# Mutating a nanobody against a bacterial N-acetyltransferase domain-containing protein

The target was a bacterial N-acetyltransferase domain-containing protein: MIRRVELQDAKAIAAIYNEYVIHSVVTFDIEPVREEDMRGRIAGISAHYPYFVCESDGKVVGYCYAHPWKQRVAYGHTLETTVYLLPDCVGKGMGTQLMMRLIEECRREGYHALIACLTEPNEDSTSLHTKLGFQKVSHFKEVGLKFGRWLDVSDYELIL

The starting nanobody, numbered sequentially rather than by an antibody scheme, was: EVQLVESGGGLVQPGRSLTLSCAASGFTLSDYVMGWYRQAPGKQRELVAAIYSRGTYYADSVKGRFTISRDNAKNSIYLQMNSLRPEDTALYYCAAANLRRGFRLYWGQGTQVTVSS

Backbone model:
């Protein structure tokens, strides 16, 4: 089930994010995020921008949101998107459901473009975004460093 | 070296107003979710208000009485607190949450607000 985020989701959302902080390079964060920190971030973003969660068996198992890609007025119709799922829930169509709901809302609200920023390699996320019609528009070599590894980042774009 | 410095706290009578300020250095405010939190004695810290881009959030307990605002030229946020009640007594914290690749939260040291007769 896809629904709008509520602030009590902060615990579950932080738990999902922290799996990737601790065990992956898909986020450049290196320290786990506390629930109260995630609560403030959720409150700020969701006050004006789309933010959805995926529930399965009464548990929040994934989330997605959009926020301004850049702050200057000329960029005002372009959002950056983010999607995360519990690792055990990846590859089961839940990411597609989340992102389709997000894309629908962004289109309805009159936004023109969506940008997803992905650490390479990330086959699951690349496949998801490509299936949804995003196209790769950039590749930055060795712009991040985590676990002693230099990491590439690519941007994917969807025109709405 | 990100820093957040709160000011404007004090002792006030119920029904009166205060304005809290939070000056930020080491980053550009508009790139962050900015927020005010408070912690009363013996209670958990709670989110009071947040501001990001065109959006603002208020906790139900302060909605209609408190207003968060941002001044990008001064790299500062404010909390206008009107119609103060004894239950608003708390240590008030400014916070900044990064949205770029990674999540990082910065906290100020807090400013005390005491509402009593």
């Amino acid at each position: 089930m896809i629904r709008r985020v509520e602030l009590q989701d902060a615990k579950a959302i932080a738990a999902i994010y922290n799996e990737y902080v601790i065990h992956s390079v898909v986020t450049f964060d290196i320290e786990p995020v506390r629930e109260e920190d995630m609560r403030g971030r959720i409150a700020g973003i969701s006050a004006h921008y789309p933010y959805f969660v995926c529930e399965s068996d009464g548990k929040v198992v994934g989330y997605c949101y959009a926020h301004p890609w850049k702050q200057r007025v000329a960029y005002g119709h372009t959002l950056e998107t983010t999607v995360y799922l519990l690792p055990d829930c990846v590859g089961k169509g839940m990411g597609t459901q989340l992102m389709m709901r997000l894309i629908e809302e962004c289109r309805r609200e009159g936004y023109h473009a969506l940008i997803a920023c992905l650490t390479e390699p990330n086959e699951d996320s690349t496949s998801l975004h490509t299936k949804l019609g995003f196209q790769k528009v950039s590749h930055f070599k060795e712009v991040g460093l985590k676990f002693g590894r230099w990491l590439d980042v690519s941007d994917y774009e969807l025109i709405l | 070296e990100v820093q957040l410095v709160e000011s404007g706290g004090g002792l006030v009578q119920p029904g009166r107003s205060l304005t809290l300020s939070c000056a930020a250095s080491g980053f550009t405010l508009s790139d962050y979710v900015m927020g005010w939190y408070r912690q009363a004695p013996g209670k958990q810290r709670e989110l009071v208000a947040a501001i990001y881009s065109r959006g603002t959030y208020y906790a139900d307990s302060v909605k209609g009485r408190f207003t968060i605002s941002r001044d990008n030229a001064k790299n500062s946020i404010y909390l206008q607190m009107n119609s103060l009640r004894p239950e608003d007594t708390a240590l008030y914290y400014c916070a900044a949450a990064n949205l770029r690749r990674g999540f990082r939260l910065y906290w100020g040291q807090g400013t005390q607000v005491t509402v009593s007769s």

Every structure and binding outcome here was computed, and none was measured in an experiment.

## CDR2 and the target's A47

The first variant carried T56A in CDR2, where the binder's threonine only grazed the target's helical residue A47. With T56A, the binder was predicted to hold the target more firmly. The alanine made the same faint contact, so the contacts did not explain the gain. This variant became the parent, the best design so far and the base for further mutations.

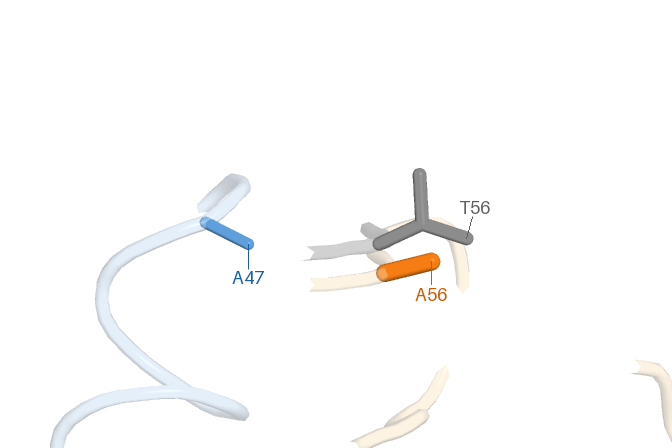
T56A beside target A47, with the old side chain in gray, the new one in orange and target residues in blue. The close-ups each come from a single predicted structure, whose polar contacts are dashed; the text follows the consensus of the predictions, so the two can differ.

## Along CDR3, with two CDR2 positions

L105P replaced a CDR3 leucine that lay against the target's D37. It sharply weakened predicted binding, and the binder could no longer be placed reliably on the target. Proline removes a backbone NH and restricts the chain's angles, so the damage may have come from distorting the end of the loop as well as from losing the leucine.

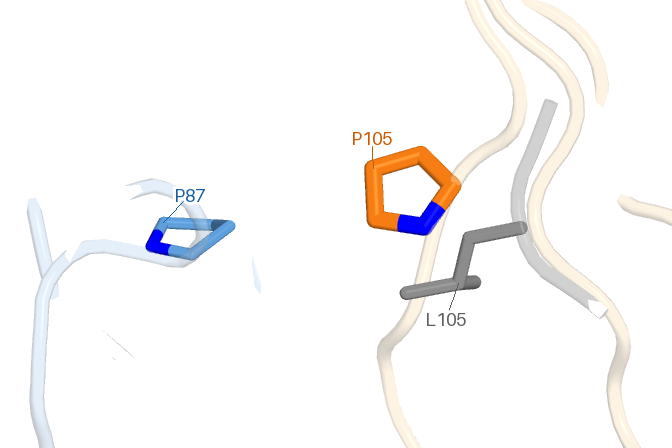
L105P, with the parent overlaid on the variant's pose and target P87 drawn.

R101P changed a well-connected CDR3 arginine. It hydrogen bonded to the target's T119 and to the backbone of V26 and C117, while resting against F28, C117, L118 and T119. If I had to sum up the prediction, it would be "much worse". No dependable complex emerged. Proline has neither arginine's reach nor its hydrogen bond donors, and it may also have bent the loop unfavorably.

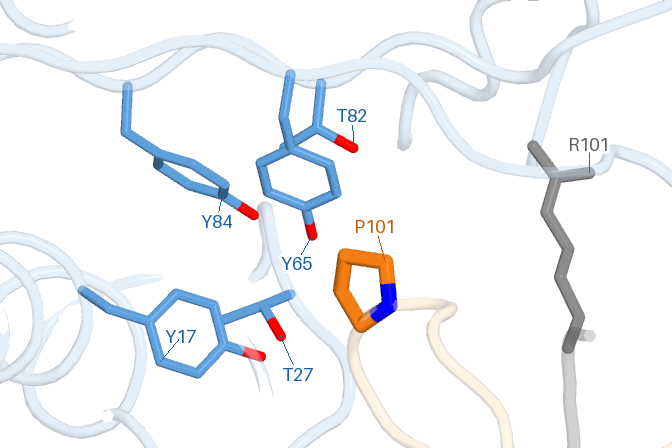
R101P, with the parent overlaid on the variant's pose and target Y17, T27, Y65, T82 and Y84 drawn.

Next door, R100D reversed the charge of a binder arginine that formed a salt bridge with the target's E80 and a hydrogen bond to the backbone of W69. Should the binder carry R100D, the prediction ran, its affinity would fall steeply. The binding mode became uncertain. A short, negative side chain could not replace those interactions, and E80 may have repelled it.

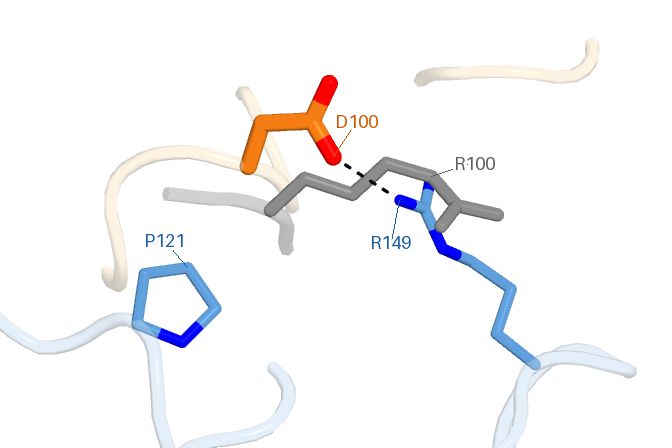
R100D, with the parent overlaid on the variant's pose and target P121 and R149 drawn.

Y52L/R100M changed that same arginine along with a CDR2 tyrosine, which nestled among the target's G44, I45, Y49, H67 and P68 and hydrogen bonded to H67. With this pair on the binder, predicted binding was far down against the parent, and no trustworthy pose was found. Leucine lacks the ring and hydroxyl, and methionine lacks the charge, so either mutation or both could have been responsible.

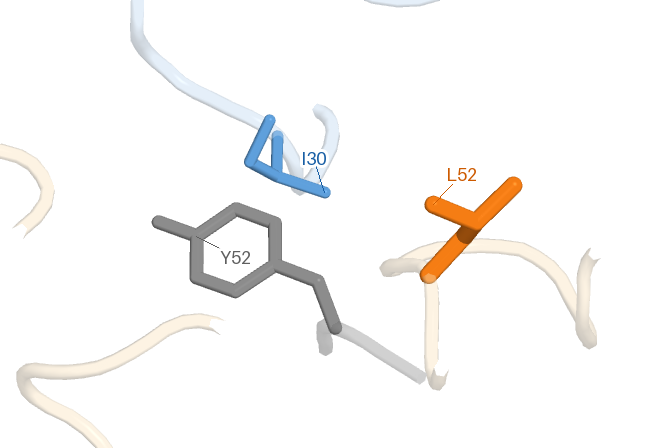
Y52L, with the parent overlaid on the variant's pose and target I30 drawn.

R54E/F103G altered a CDR2 arginine that leaned on the target's H48 and a CDR3 phenylalanine that, in this parent, only brushed the target's D29. With both mutations, the modelled binder held the target about as firmly as before. E54 still lay against H48, and G103 hydrogen bonded to D29 through its backbone, which needs no side chain. Neither original side chain seemed essential, though a gain at one position could have hidden a loss at the other. The pair was not kept.

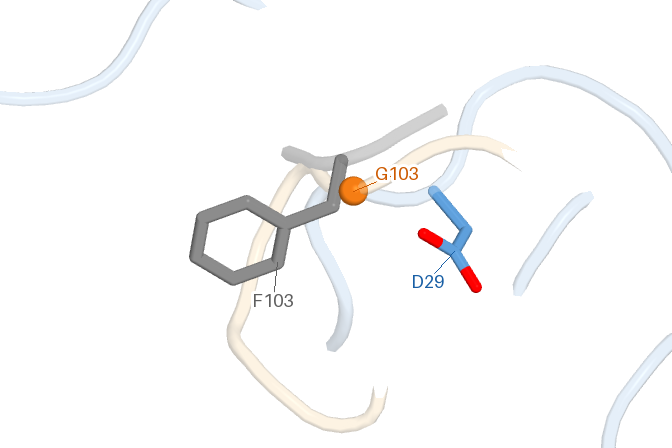
F103G beside target D29.

L99N put a polar amide in place of a CDR3 leucine that sat against the target's R41, I45 and H67. The mutation greatly weakened computed binding and left the binder without a convincing placement. The two side chains are similar in size, so the likelier problem was polarity: an amide is costly to bury beside a residue like I45 unless it finds hydrogen bond partners.

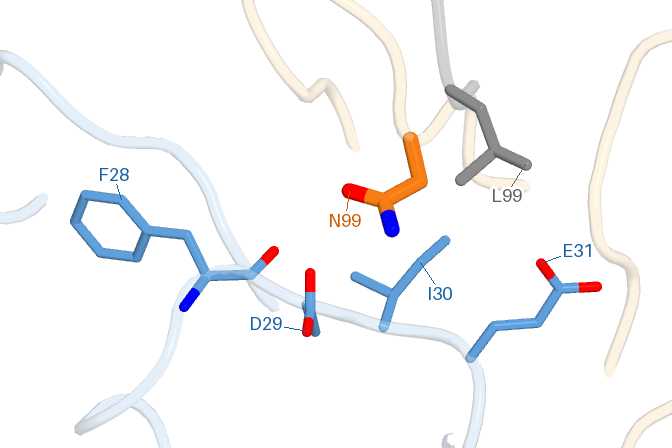
L99N, with the parent overlaid on the variant's pose and target F28, D29, I30 and E31 drawn.

## Facing the target's helix from R41 to H48

A97D/N98Q was made on a parent that still carried only T56A. Both CDR3 residues faced the target's R41, with A97 resting on it and N98 just reaching it. In a word, the predicted result was "better". D97 kept the contact and added a salt bridge to R41, while Q98 stayed marginal.

Elsewhere, the binder's L47 gained a backbone hydrogen bond to target E36, and the binder's Y37 lost its hydrogen bond to that residue's backbone. Packing was also lost between binder S30 and target Q71, and between binder V33 and target R41. Pairing a carboxylate with the arginine was the most plausible source of the gain, but neither mutation was tested alone. Both were carried forward.

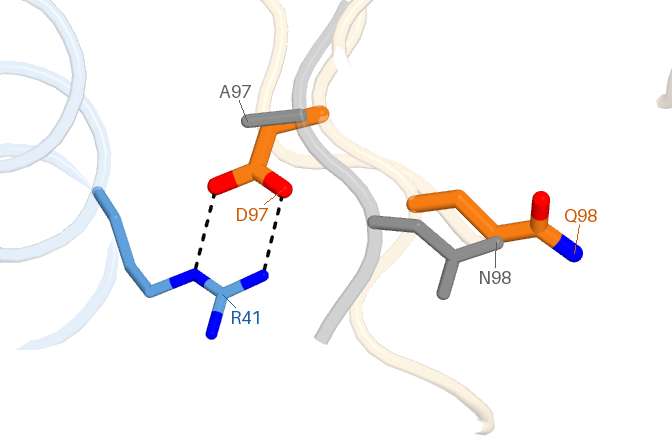
A97D/N98Q beside target R41.

Y52W enlarged the CDR2 aromatic that contacted the target's G44, I45, Y49, H67 and P68 and hydrogen bonded to H67. Were the binder to carry it, affinity was expected to drop a long way. The modelled complex was too uncertain to read new contacts from. Tryptophan is bulkier and has no hydroxyl, so I suspect this site needed tyrosine's particular shape and hydrogen bonding.

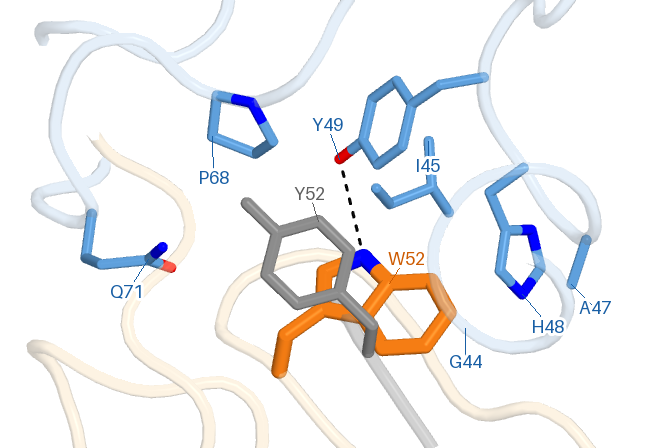
Y52W with target G44, I45, A47, H48, Y49, P68 and Q71.

R54L replaced the CDR2 arginine, which in this parent lay on the target's H48 and hydrogen bonded to both H48 and Y111. With R54L on the binder, predicted binding was up against the parent. Leucine kept the packing on H48 without those hydrogen bonds, and the binder's R101 gained packing on target C117. Hydrogen bonds that compete with water often contribute little, so a less flexible, nonpolar side chain may have covered the histidine at lower cost. R54L joined the parent.

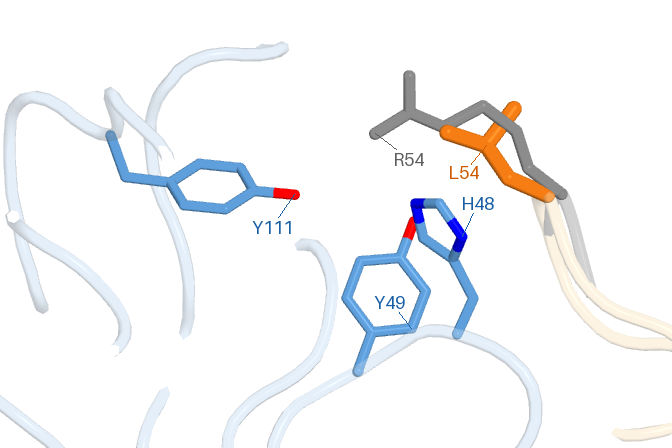
R54L with target H48, Y49 and Y111.

## The middle of CDR3 and position 33 in CDR1

R100D was then tried on the updated parent, where the arginine formed a salt bridge with the target's E80, lay against W69 and hydrogen bonded to the backbone of P68 and W69. With R100D, the binder was predicted to hold the target less firmly. D100 found no stable partner, although the binder's R101 picked up contact with target F28. The penalty was milder than before, but it again suggested that this position needed a long, positive side chain.

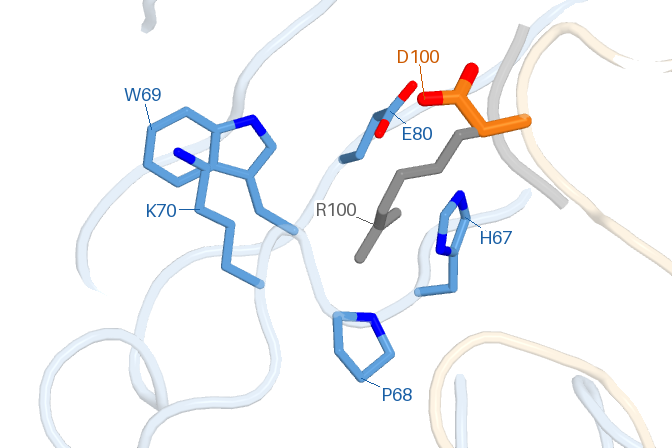
R100D with target H67, P68, W69, K70 and E80.

V33Y/G102H enlarged two binder residues. V33 in CDR1 lightly touched the target's G40, R41, G44 and I45, and G102 in CDR3 hydrogen bonded to R41 through its backbone. Together the mutations severely weakened predicted binding. Y33 only skimmed target Q71, and H102 made glancing contacts with target F28, D29 and R41 without the hydrogen bond.

The binder's Y52 lost its packing on I45 and its hydrogen bond to H67, bonding instead to the backbone of target G44. The backbone hydrogen bond to Q71 passed from binder S30 to Y32, and binder Y37 settled against target G40. The added bulk probably shifted the binder, though the blame could not be divided between the mutations.

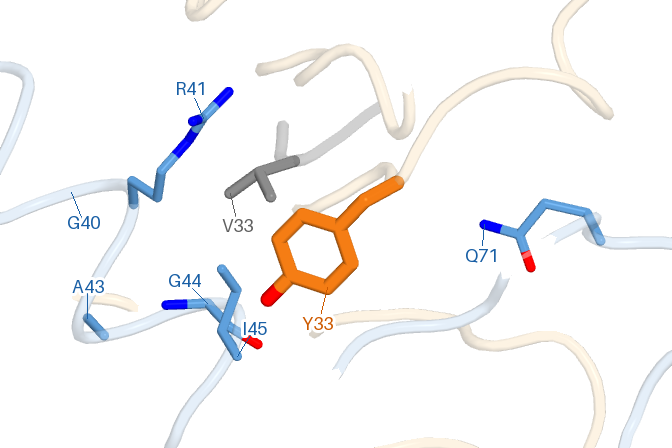
V33Y with target G40, R41, A43, G44, I45 and Q71.

R101P came up again, now with the binder's arginine only resting against target C117. My short summary of this prediction would be "far worse". Once more there was no credible pose. Since the penalty stayed large when the arginine had less to lose, proline's effect on the backbone looked like a substantial part of the cause.

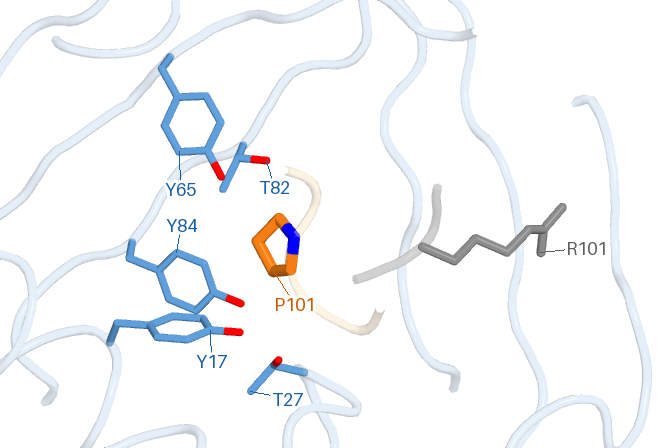
R101P, with the parent overlaid on the variant's pose and target Y17, T27, Y65, T82 and Y84 drawn.

V33S made the binder's CDR1 valine smaller and polar, at the spot where it grazed the target's G40, R41, G44 and I45. Should the binder carry it, affinity was predicted to fall sharply. S33 merely brushed target Q71. The binder's Y52 lost both its packing and its hydrogen bond with target H67, and binder S30 lost its backbone hydrogen bond to Q71.

New contacts did not compensate: binder Q44 met target E36 and hydrogen bonded to R39, and the backbone of binder A56 bonded to target H48. Despite its light contacts, valine may have been a nonpolar spacer that kept Y52 seated, which would also fit the variant containing V33Y.

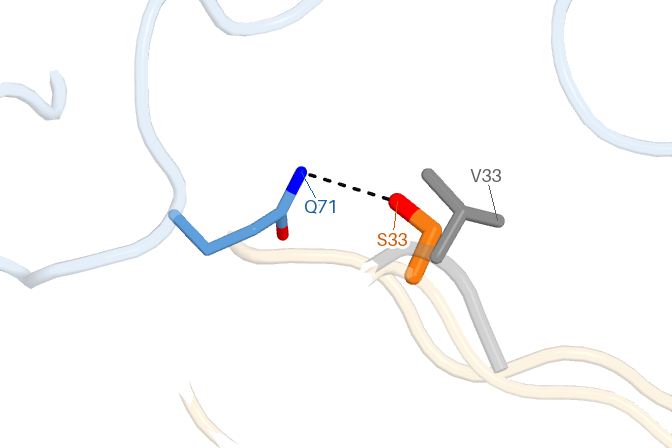
V33S, with the parent overlaid on the variant's pose and target Q71 drawn.

## Around the target's H67 and Y49

L99P was made on the T56A/A97D/N98Q/R54L parent, replacing the CDR3 leucine that contacted the target's R41, I45 and H67. With L99P on the binder, computed binding went up. P99 stayed against R41 and made a backbone hydrogen bond to H67, although it gave up the packing on I45 and H67, and binder S30 lost its backbone hydrogen bond to target Q71. Unlike asparagine, proline kept the position nonpolar, and its ring may have held the backbone in a shape suited to H67. The mutation was kept.

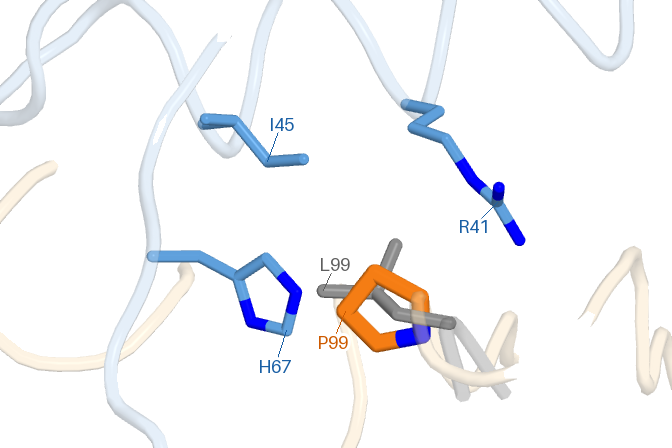
L99P with target R41, I45 and H67.

S53N lengthened a CDR2 serine that both touched and hydrogen bonded to the target's Y49. With S53N, the modelled binder held the target less firmly. N53 kept those interactions and reached target P68. Binder S30 regained its bond to target Q71, and binder Y37 and P99 gained packing on target E36 and H67, respectively. The contacts did not explain the loss, a reminder that adding them need not improve a design.

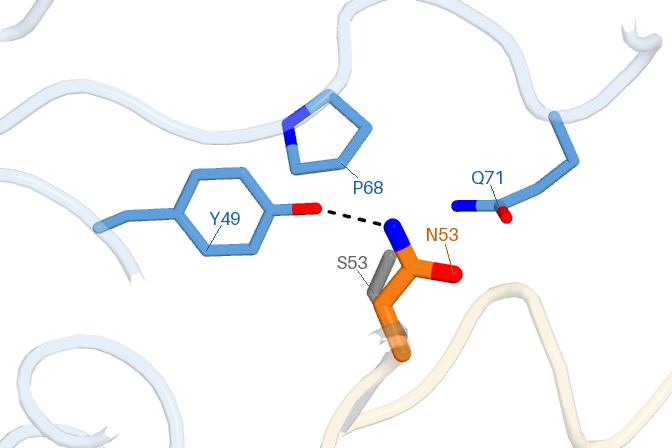
S53N with target Y49, P68 and Q71.

## The interface as a whole

The best design carried R54L/T56A/A97D/N98Q/L99P and was predicted to bind far better than the starting nanobody, with a confidently modelled interface. Its sequence was: EVQLVESGGGLVQPGRSLTLSCAASGFTLSDYVMGWYRQAPGKQRELVAAIYSLGAYYADSVKGRFTISRDNAKNSIYLQMNSLRPEDTALYYCAADQPRRGFRLYWGQGTQVTVSS

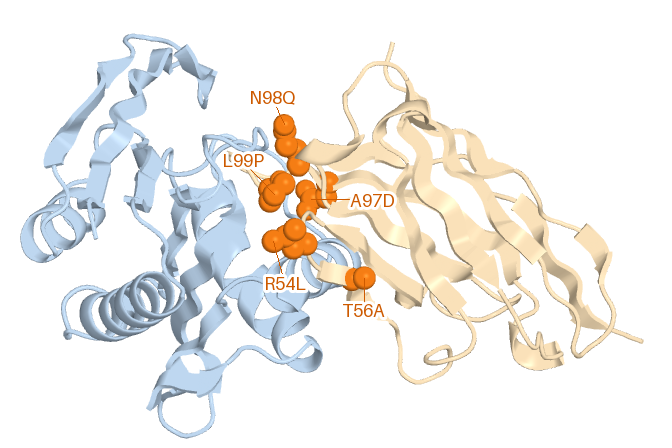
The final complex, with the target in pale blue, the binder in pale orange and the side chains that differ from the start as orange spheres.

The predictions favored an interface carried by CDR2 and CDR3. In CDR2, that meant tyrosine at 52 against the target's G44, I45, Y49, H67 and P68, a small serine at 53 on Y49, leucine at 54 on H48, and alanine at 56. In CDR3, they favored D97 with Q98 facing the target's R41, proline at 99 by H67, arginine at 100 for E80 and W69, and arginine at 101 by C117. Glycine at 102 bonded to R41, and leucine at 105 covered D37.

The binder's F103 lay against the target's Y17, V33, D37, M38 and R41 in the final model, though an earlier double mutant had tolerated its loss. Binder R45, L47 and Y57 also made contact but were never varied.

The predictions disfavored a negative charge at binder position 100, asparagine at 53 or 99, tryptophan at 52, and proline at 101 or 105. They also favored keeping the binder's V33, since both variants that replaced it fared far worse despite how little of the target it touched.